User: This target is a DUF211 domain-containing protein from an archaeon, and the patch of interest has an aspartate closing a helix rich in serine and valine. What can a nanobody do with that acid, and with the strand that follows it?
The target sequence: MAKILKIVLDILKPSEKLSSSDLVSMLVDVKGTDIVDLKVDEVDKKVETVSVVIEGSDLDLQKIQDVIAKSGASLHSIDQIKAKGNQENV
The starting nanobody: QVQLQESGGGLVQAGGSLRLSCAASGSGFRIVAAGWYRQAPGKQRELVAHSNSLGTTDYADSVKGRFTISRDNAKNTVYLQMNSLKPEDTAVYYCNAALLSPSFTARAYWGQGTQVTVSS

The two are predicted to dock like this:
Amino acid sequence: MAKILKIVLDILKPSEKLSSSDLVSMLVDVKGTDIVDLKVDEVDKKVETVSVVIEGSDLDLQKIQDVIAKSGASLHSIDQIKAKGNQENV
Amino acid sequence: QVQLQESGGGLVQAGGSLRLSCAASGSGFRIVAAGWYRQAPGKQRELVAHSNSLGTTDYADSVKGRFTISRDNAKNTVYLQMNSLKPEDTAVYYCNAALLSPSFTARAYWGQGTQVTVSS
């Protein structure tokens, strides 16, 4: 079946209750994830908007969404998904 | 650039102990999650011990009570203390660790493995 290699997320996170380091650390620990890169786009007193790029060989989108929800952050949008078919190998 | 180097493997008698180390090379990065896996000849690689990003540990049933995973953040090193070793513990042991940069990039790495052989 197709494998998800990269996803780009727009996430709203609480500024004080959830650090960017913790969110990145929770996401990189998801099986099939190789790289998580988080960029803070906007900071408000209570909320931060962050862009998160996740790369891997077989990303588990459902688990990634579950981790975001359990962390107390909100997934605003999925801005990019890159996948490969079974016949496309590098 | 960044590499994980396992050490501490070797030959040990049954009932003995070994301490495996997994050191991350590269300044400015820190381990945020790590695990030990093992693979015996003809078998699939299996999880032995894992320490997640929150510090929660998890162990394979076959090693519970005998093995302990720990981290030394100052040395950027993950350890596996292996006590009461059995011949069934004979395998190549691999470190898997996620390292976080100051710019909020985290990446998972694998070591090249270290052999543990337990003689009866």

Advisor: The acid is the target's Asp29. In the starting model, two binder residues meet it: His50 in CDR2 hydrogen-bonds to it, and Ala33 in CDR1 sits against it. The rest of the helix is covered by Val32 and Ser53 at Ser25, Ala98 and Ala106 at Val28, and Leu100 at Ser21 and Val24. The target's strand, from Thr33 to Leu38, is met by CDR3. There Phe104, Ala106 and Ala108 form backbone hydrogen bonds with Leu38, Val36 and Asp34, while Thr105 hydrogen-bonds to Asp37 and Arg107 lies against Ile35. Both the structures and the binding effects discussed here are computed predictions, not measurements. Residues are numbered sequentially along each chain.

User: Start with Arg107 in CDR3, then. What happens with Arg107Asn?

Advisor: The arginine rests on the target's Ile35. Arg107Asn is predicted to weaken binding, so the parent sequence stays as it is. The model gives no reliable placement for the variant, which means no new contacts can be read. A likely factor is that asparagine is short and polar, with less hydrocarbon than arginine to lay against an isoleucine.

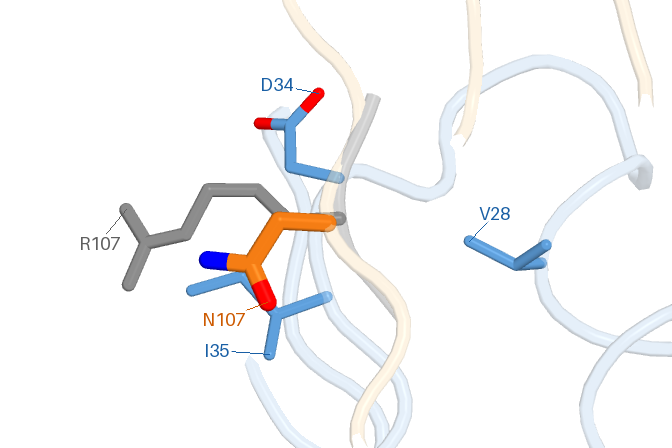
Close-up of Arg107Asn near the target's Val28, Asp34 and Ile35, with the old side chain in gray, the new one in orange and the target's residues in blue. Only one of the repeated predictions is pictured each time, with dashes for its possible hydrogen bonds; the discussion ignores those that don't recur across predictions.

User: Phe104 is also in CDR3. What would Phe104Gln do?

Advisor: Phe104 packs against the target's Ser20 and Leu38, and its backbone hydrogen-bonds with Leu38. For the glutamine variant, the predicted effect is negative, and the mutation is not kept. Its binding pose is too uncertain to say which contacts survive. Glutamine is polar and lacks the aromatic ring, so it probably makes a poorer partner for Leu38.

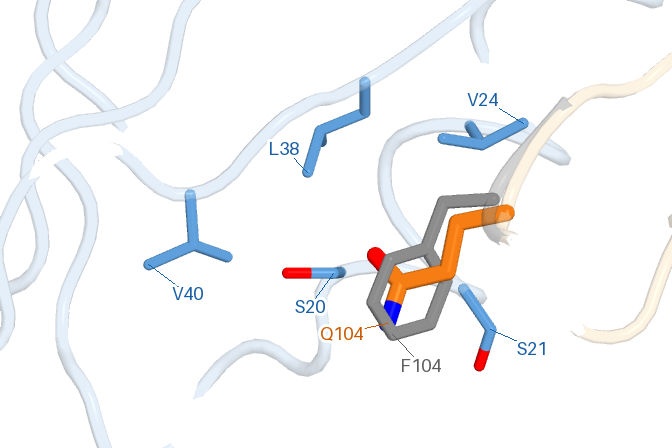
Close-up of Phe104Gln with the target's Ser20, Ser21, Val24, Leu38 and Val40.

User: Now CDR1. Val32 touches the helix at the target's Ser25. What about a slightly larger side chain, Val32Leu?

Advisor: The modelled interaction gets weaker, and valine remains in the parent sequence. The prediction does not settle on a dependable pose for the leucine variant. Both side chains are greasy, so polarity cannot be the issue. The added size may fit less well beside Ser25, though the contacts don't prove it.

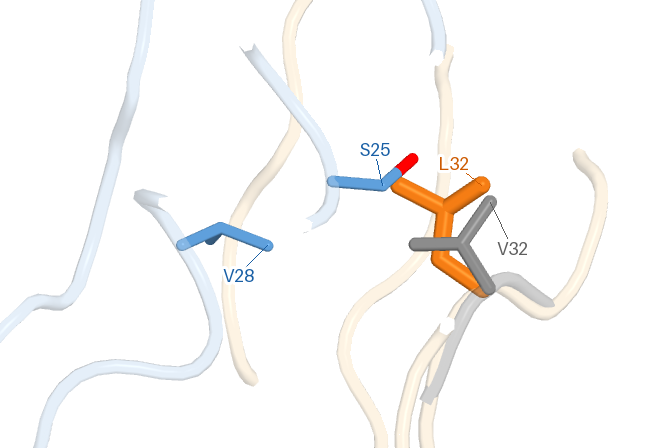
Close-up of Val32Leu, laid onto the earlier design's pose, with the target's Ser25 and Val28.

User: Back to the acid. His50 in CDR2 hydrogen-bonds to the target's Asp29. How does His50Phe fare?

Advisor: His50Phe is predicted to weaken binding, and the histidine is retained. No trustworthy set of contacts emerges for the new phenylalanine. The plausible explanation is simple: phenylalanine keeps an aromatic ring but cannot hydrogen-bond through its side chain, leaving Asp29 without that partner.

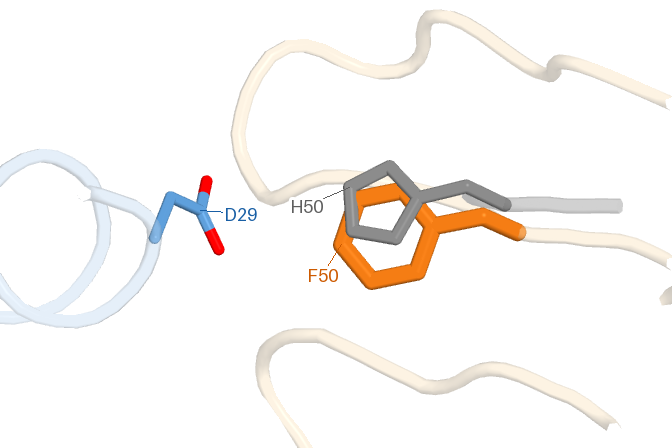
Close-up of His50Phe beside the target's Asp29.

User: Return to Phe104, which covers the target's Ser20 and Leu38. Does a long, charged side chain work there, as in Phe104Arg?

Advisor: The predicted effect is again negative, so the parent sequence is unchanged. As with glutamine, the variant's position on the target is uncertain. Arginine has length, but it also brings a charge to a spot where phenylalanine met a leucine. Taken together, the two variants suggest that an aromatic, nonpolar group suits this position better than a polar or charged one.

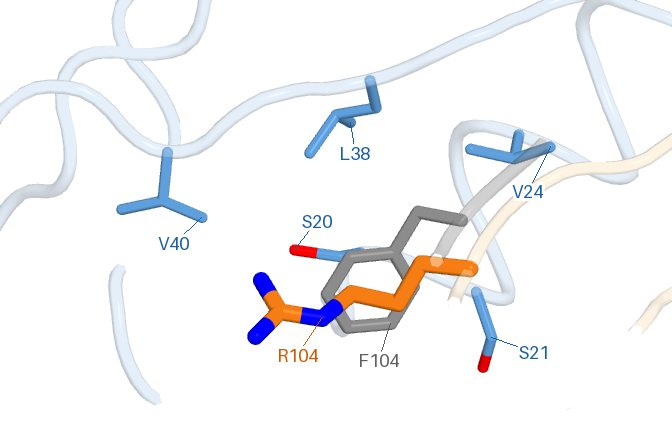
Close-up of Phe104Arg with the target's Ser20, Ser21, Val24, Leu38 and Val40.

User: Position 107 could take a different kind of residue. The parent's arginine sits on the target's Ile35. What does Arg107Ile do?

Advisor: This mutation is predicted to strengthen binding by a large margin, and it becomes part of the parent sequence. Ile107 still packs on Ile35, so the partner is the same and only the side chain differs. The gain probably reflects a better match in character, since isoleucine is entirely hydrocarbon where arginine carries a charge. That also fits the weaker prediction for polar asparagine.

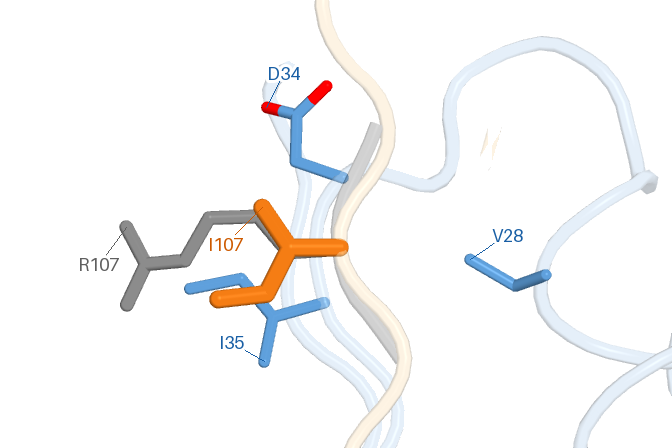
Close-up of Arg107Ile with the target's Val28, Asp34 and Ile35.

User: Next to it is Ala106, which packs on the target's Val28 and shares a backbone hydrogen bond with Val36. Would a bigger aliphatic group help, as in Ala106Ile?

Advisor: Here the modelled interaction gets much weaker, and alanine stays. The variant has no clearly defined pose, so the fate of the contacts with Val28 and Val36 is unknown. Isoleucine is as nonpolar as alanine but considerably larger, which points to limited room as the likely problem.

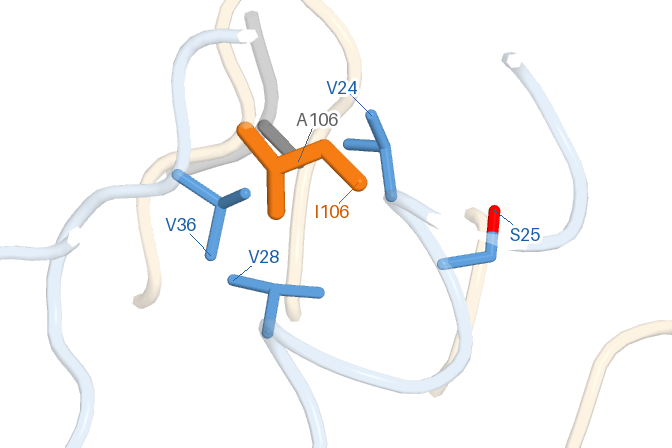
Close-up of Ala106Ile, laid onto the earlier design's pose, with the target's Val24, Ser25, Val28 and Val36.

User: What about a very conservative change, Thr105Ser? The threonine hydrogen-bonds to the target's Asp37.

Advisor: Even so, Thr105Ser is predicted to weaken binding, and threonine is kept. Ser105 still hydrogen-bonds to Asp37 in the model, so the listed contacts do not explain the loss. The one chemical difference is threonine's extra methyl group, which may contribute something that the hydrogen bond alone does not show.

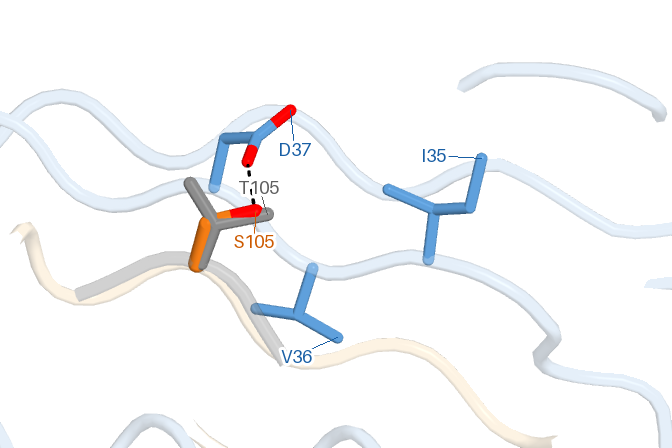
Close-up of Thr105Ser with the target's Ile35, Val36 and Asp37.

User: Leu100, also in CDR3, covers the target's Ser21 and Val24 on the helix. What if it becomes aromatic, Leu100Tyr?

Advisor: The predicted effect is strongly negative, and the parent sequence keeps its leucine. Nothing firm can be said about where Tyr100 would sit, because the modelled pose is not reliable. Tyrosine is bulkier than leucine and carries a polar hydroxyl, and either feature could make it a poor replacement against Val24.

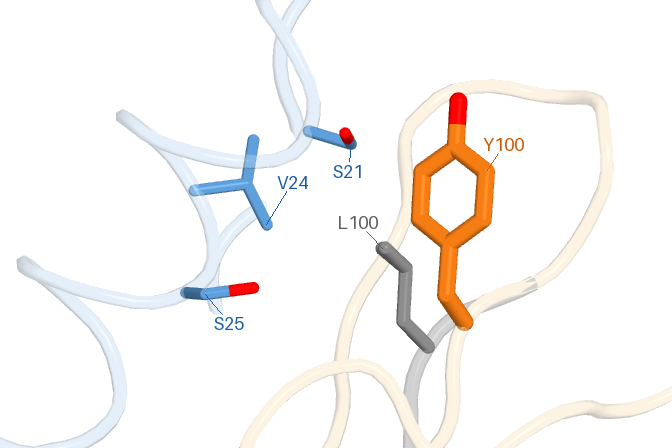
Close-up of Leu100Tyr with the target's Ser21, Val24 and Ser25.

User: Ser103 sits at the edge of the contact area, only grazing the target's Asp37 and Leu38. Could Ser103Phe make more of that spot?

Advisor: Almost no change in binding is predicted, and the mutation is not carried forward. Phe103 makes the same glancing contact with Asp37 and Leu38 as the serine did. A large aromatic group can add little if it finds no real surface to cover, which is probably the case here.

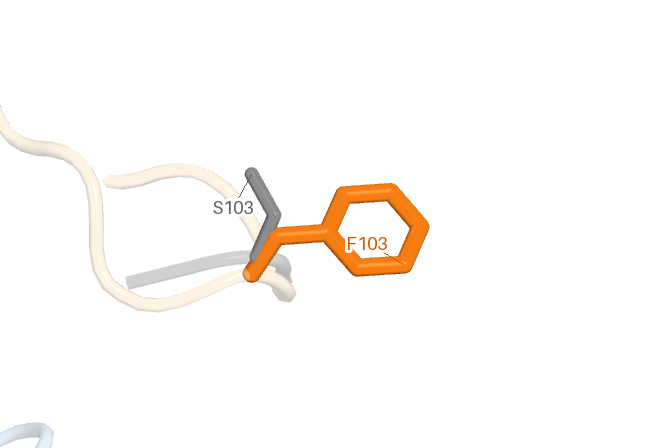
Close-up of Ser103Phe, with no target residue close enough to be drawn.

User: In CDR2, Ser53 makes only light contact with the target's Ser25 and Met26. What does Ser53Pro do?

Advisor: Ser53Pro is predicted to strengthen binding, a plain gain, and it joins Arg107Ile in the parent sequence. Pro53 now packs on Ser25 and also reaches Asp29, while the slight contact with Met26 is no longer listed. Proline's nonpolar ring probably offers more surface for packing than serine's small polar side chain.

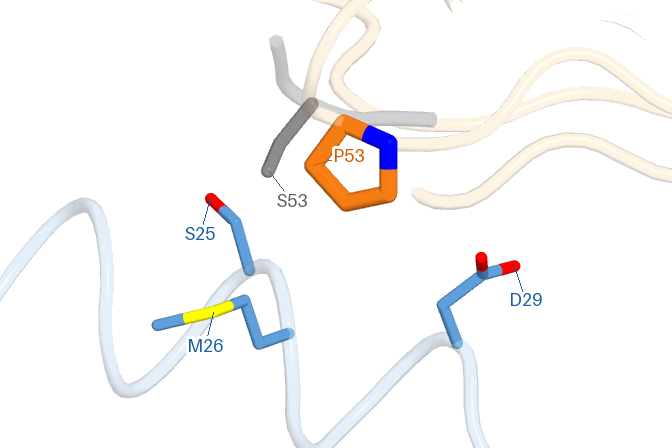
Close-up of Ser53Pro with the target's Ser25, Met26 and Asp29.

User: Pro102 in CDR3 has no steady contact with the target. Does adding a negative charge there, Pro102Glu, matter?

Advisor: Hardly at all: predicted binding stays about level, and proline remains. Glu102 has no lasting contact with the target either. With neither side chain engaged, a near-neutral result is what one would expect.

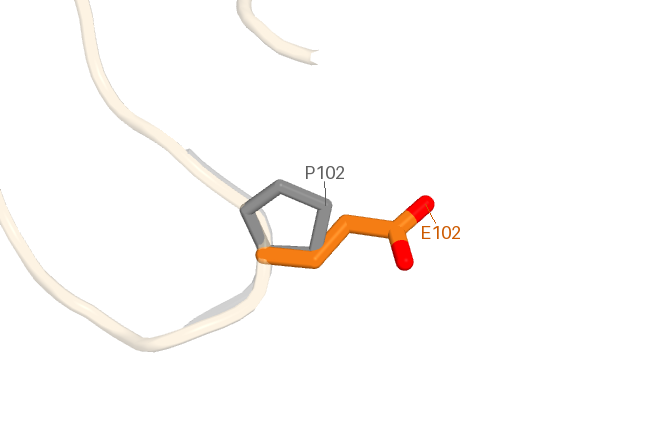
Close-up of Pro102Glu, with no target residue close enough to be drawn.

User: Consider a double variant, Asn52Asp plus Ser103Arg. Asn52 in CDR2 lightly touches the target's Asp29, and Ser103 grazes Asp37 and Leu38.

Advisor: Together, the two mutations leave the modelled interaction essentially unchanged, so neither is adopted. Asp52 still has only a faint contact with Asp29, and Arg103 only a faint one with Asp37 and Leu38. Because they were changed as a pair, small opposing effects cannot be ruled out. The simpler reading is that neither side chain engages the target enough to matter.

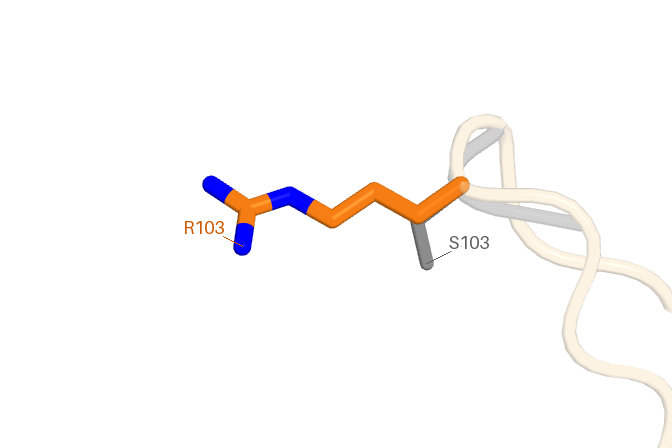
Close-up of Ser103Arg, with no target residue close enough to be drawn.

User: Another pair: His50Asn plus Ala106Tyr. The histidine hydrogen-bonds to the target's Asp29, while Ala106 packs on Val28 and pairs through its backbone with Val36.

Advisor: The pair is predicted to weaken binding severely, and the parent sequence keeps both original residues. The model cannot place this variant with confidence, so contacts at both positions are unclear. Tyrosine's bulk at position 106 is a reasonable suspect, given the result for isoleucine there. Still, this variant cannot divide the loss between the two mutations.

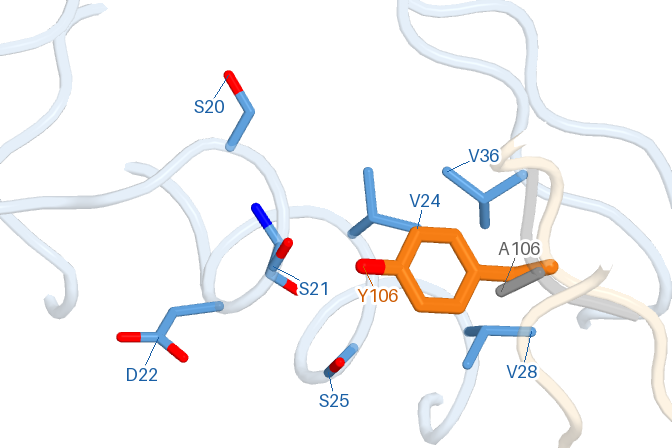
Close-up of Ala106Tyr, laid onto the earlier design's pose, with the target's Ser20, Ser21, Asp22, Val24, Ser25, Val28 and Val36.

User: One more pair, both in CDR3: Ser101Asp plus Ala108Lys. Ser101 has no steady target contact, and Ala108 has only a backbone hydrogen bond with the target's Asp34.

Advisor: The predicted effect is positive, a plain improvement, and both mutations enter the parent sequence. Asp101 still has no steady contact with the target. Lys108 keeps the backbone hydrogen bond with Asp34, and its side chain adds hydrogen bonds to the backbone of Val28, Val30 and Thr33. It also packs on Val28, Asp29 and Asp34. A positive charge near two acids is a sensible source of the gain, but neither mutation was modelled alone, so the credit stays shared.

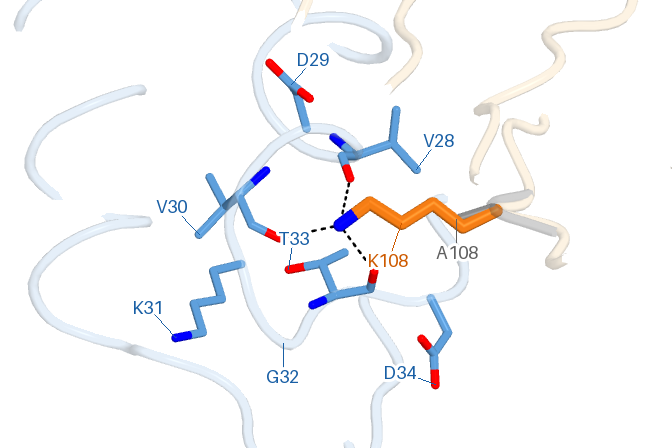
Close-up of Ala108Lys with the target's Val28, Asp29, Val30, Lys31, Gly32, Thr33 and Asp34.

User: And Ala106Phe? That alanine still packs on the target's Val28 and holds the backbone hydrogen bond with Val36.

Advisor: Ala106Phe is predicted to weaken binding by a wide margin, and alanine stays in place. The variant's pose is again too unsure to yield contacts. Phenylalanine is nonpolar, like isoleucine, yet both single mutations have a strongly negative predicted effect. Size is therefore the likeliest common problem.

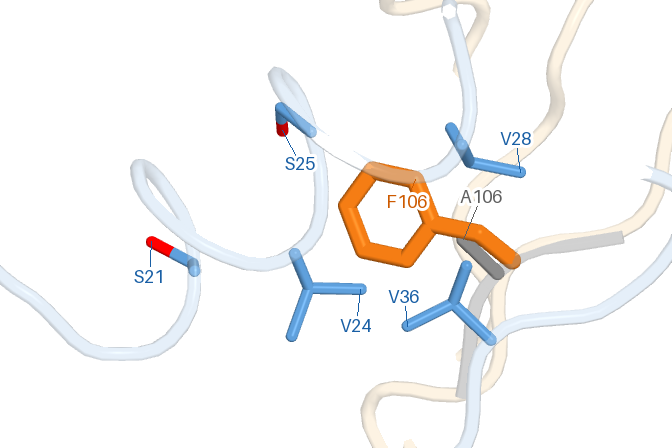
Close-up of Ala106Phe with the target's Ser21, Val24, Ser25, Val28 and Val36.

User: Which sequence comes out best overall?

Advisor: It is the parent sequence carrying Arg107Ile, Ser53Pro, Ser101Asp and Ala108Lys. Its predicted binding is much stronger than the starting nanobody's, and its interface is modelled with confidence. Whether it binds in reality is unknown.
The best design: QVQLQESGGGLVQAGGSLRLSCAASGSGFRIVAAGWYRQAPGKQRELVAHSNPLGTTDYADSVKGRFTISRDNAKNTVYLQMNSLKPEDTAVYYCNAALLDPSFTAIKYWGQGTQVTVSS

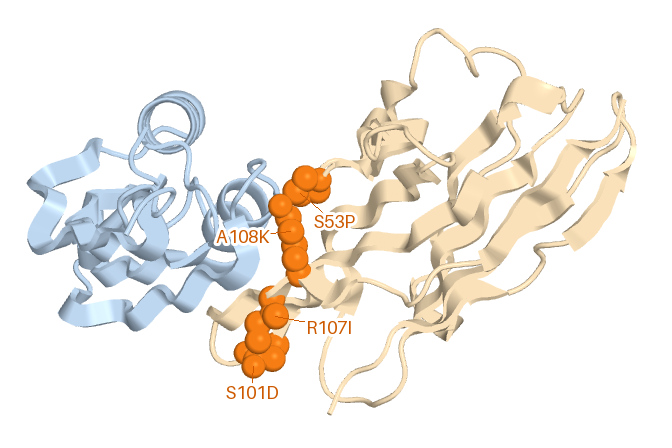
The whole final complex, with the target in pale blue, the nanobody in pale orange and the side chains that differ from the start as orange spheres.

User: So what does this target want from a binder?

Advisor: On the strand, the predictions favor a nonpolar side chain at position 107 to meet the target's Ile35: isoleucine does far better than arginine, and asparagine does worse. They favor phenylalanine at 104, against Ser20 and Leu38, over glutamine or arginine. Threonine at 105 is preferred to serine, even though both hydrogen-bond to Asp37.

Position 106, between Val28 and Val36, calls for something small. Alanine is favored, isoleucine and phenylalanine are strongly disfavored, and tyrosine fared badly too, though alongside a change at 50.

On the helix, the predictions favor leucine over tyrosine at 100 and valine over leucine at 32. Proline at 53 improves on serine, with packing on Ser25 and Asp29. For Asp29 itself, histidine at 50 is preferred to phenylalanine. Asparagine there was modelled only with the tyrosine at 106, so its own effect remains open.

Lysine at 108 looks promising where the helix, loop and strand meet, because it reaches several backbone groups near Asp29 and Asp34. That advice carries a doubt, since it arrived together with Ser101Asp.

Positions 102 and 103 appear to offer little: changes in charge or size there barely move the prediction, and the same holds for 52, tested only alongside 103. The things to avoid are bulk at 106, polar or charged groups at 104, and the loss of the hydrogen-bonding side chain at 50.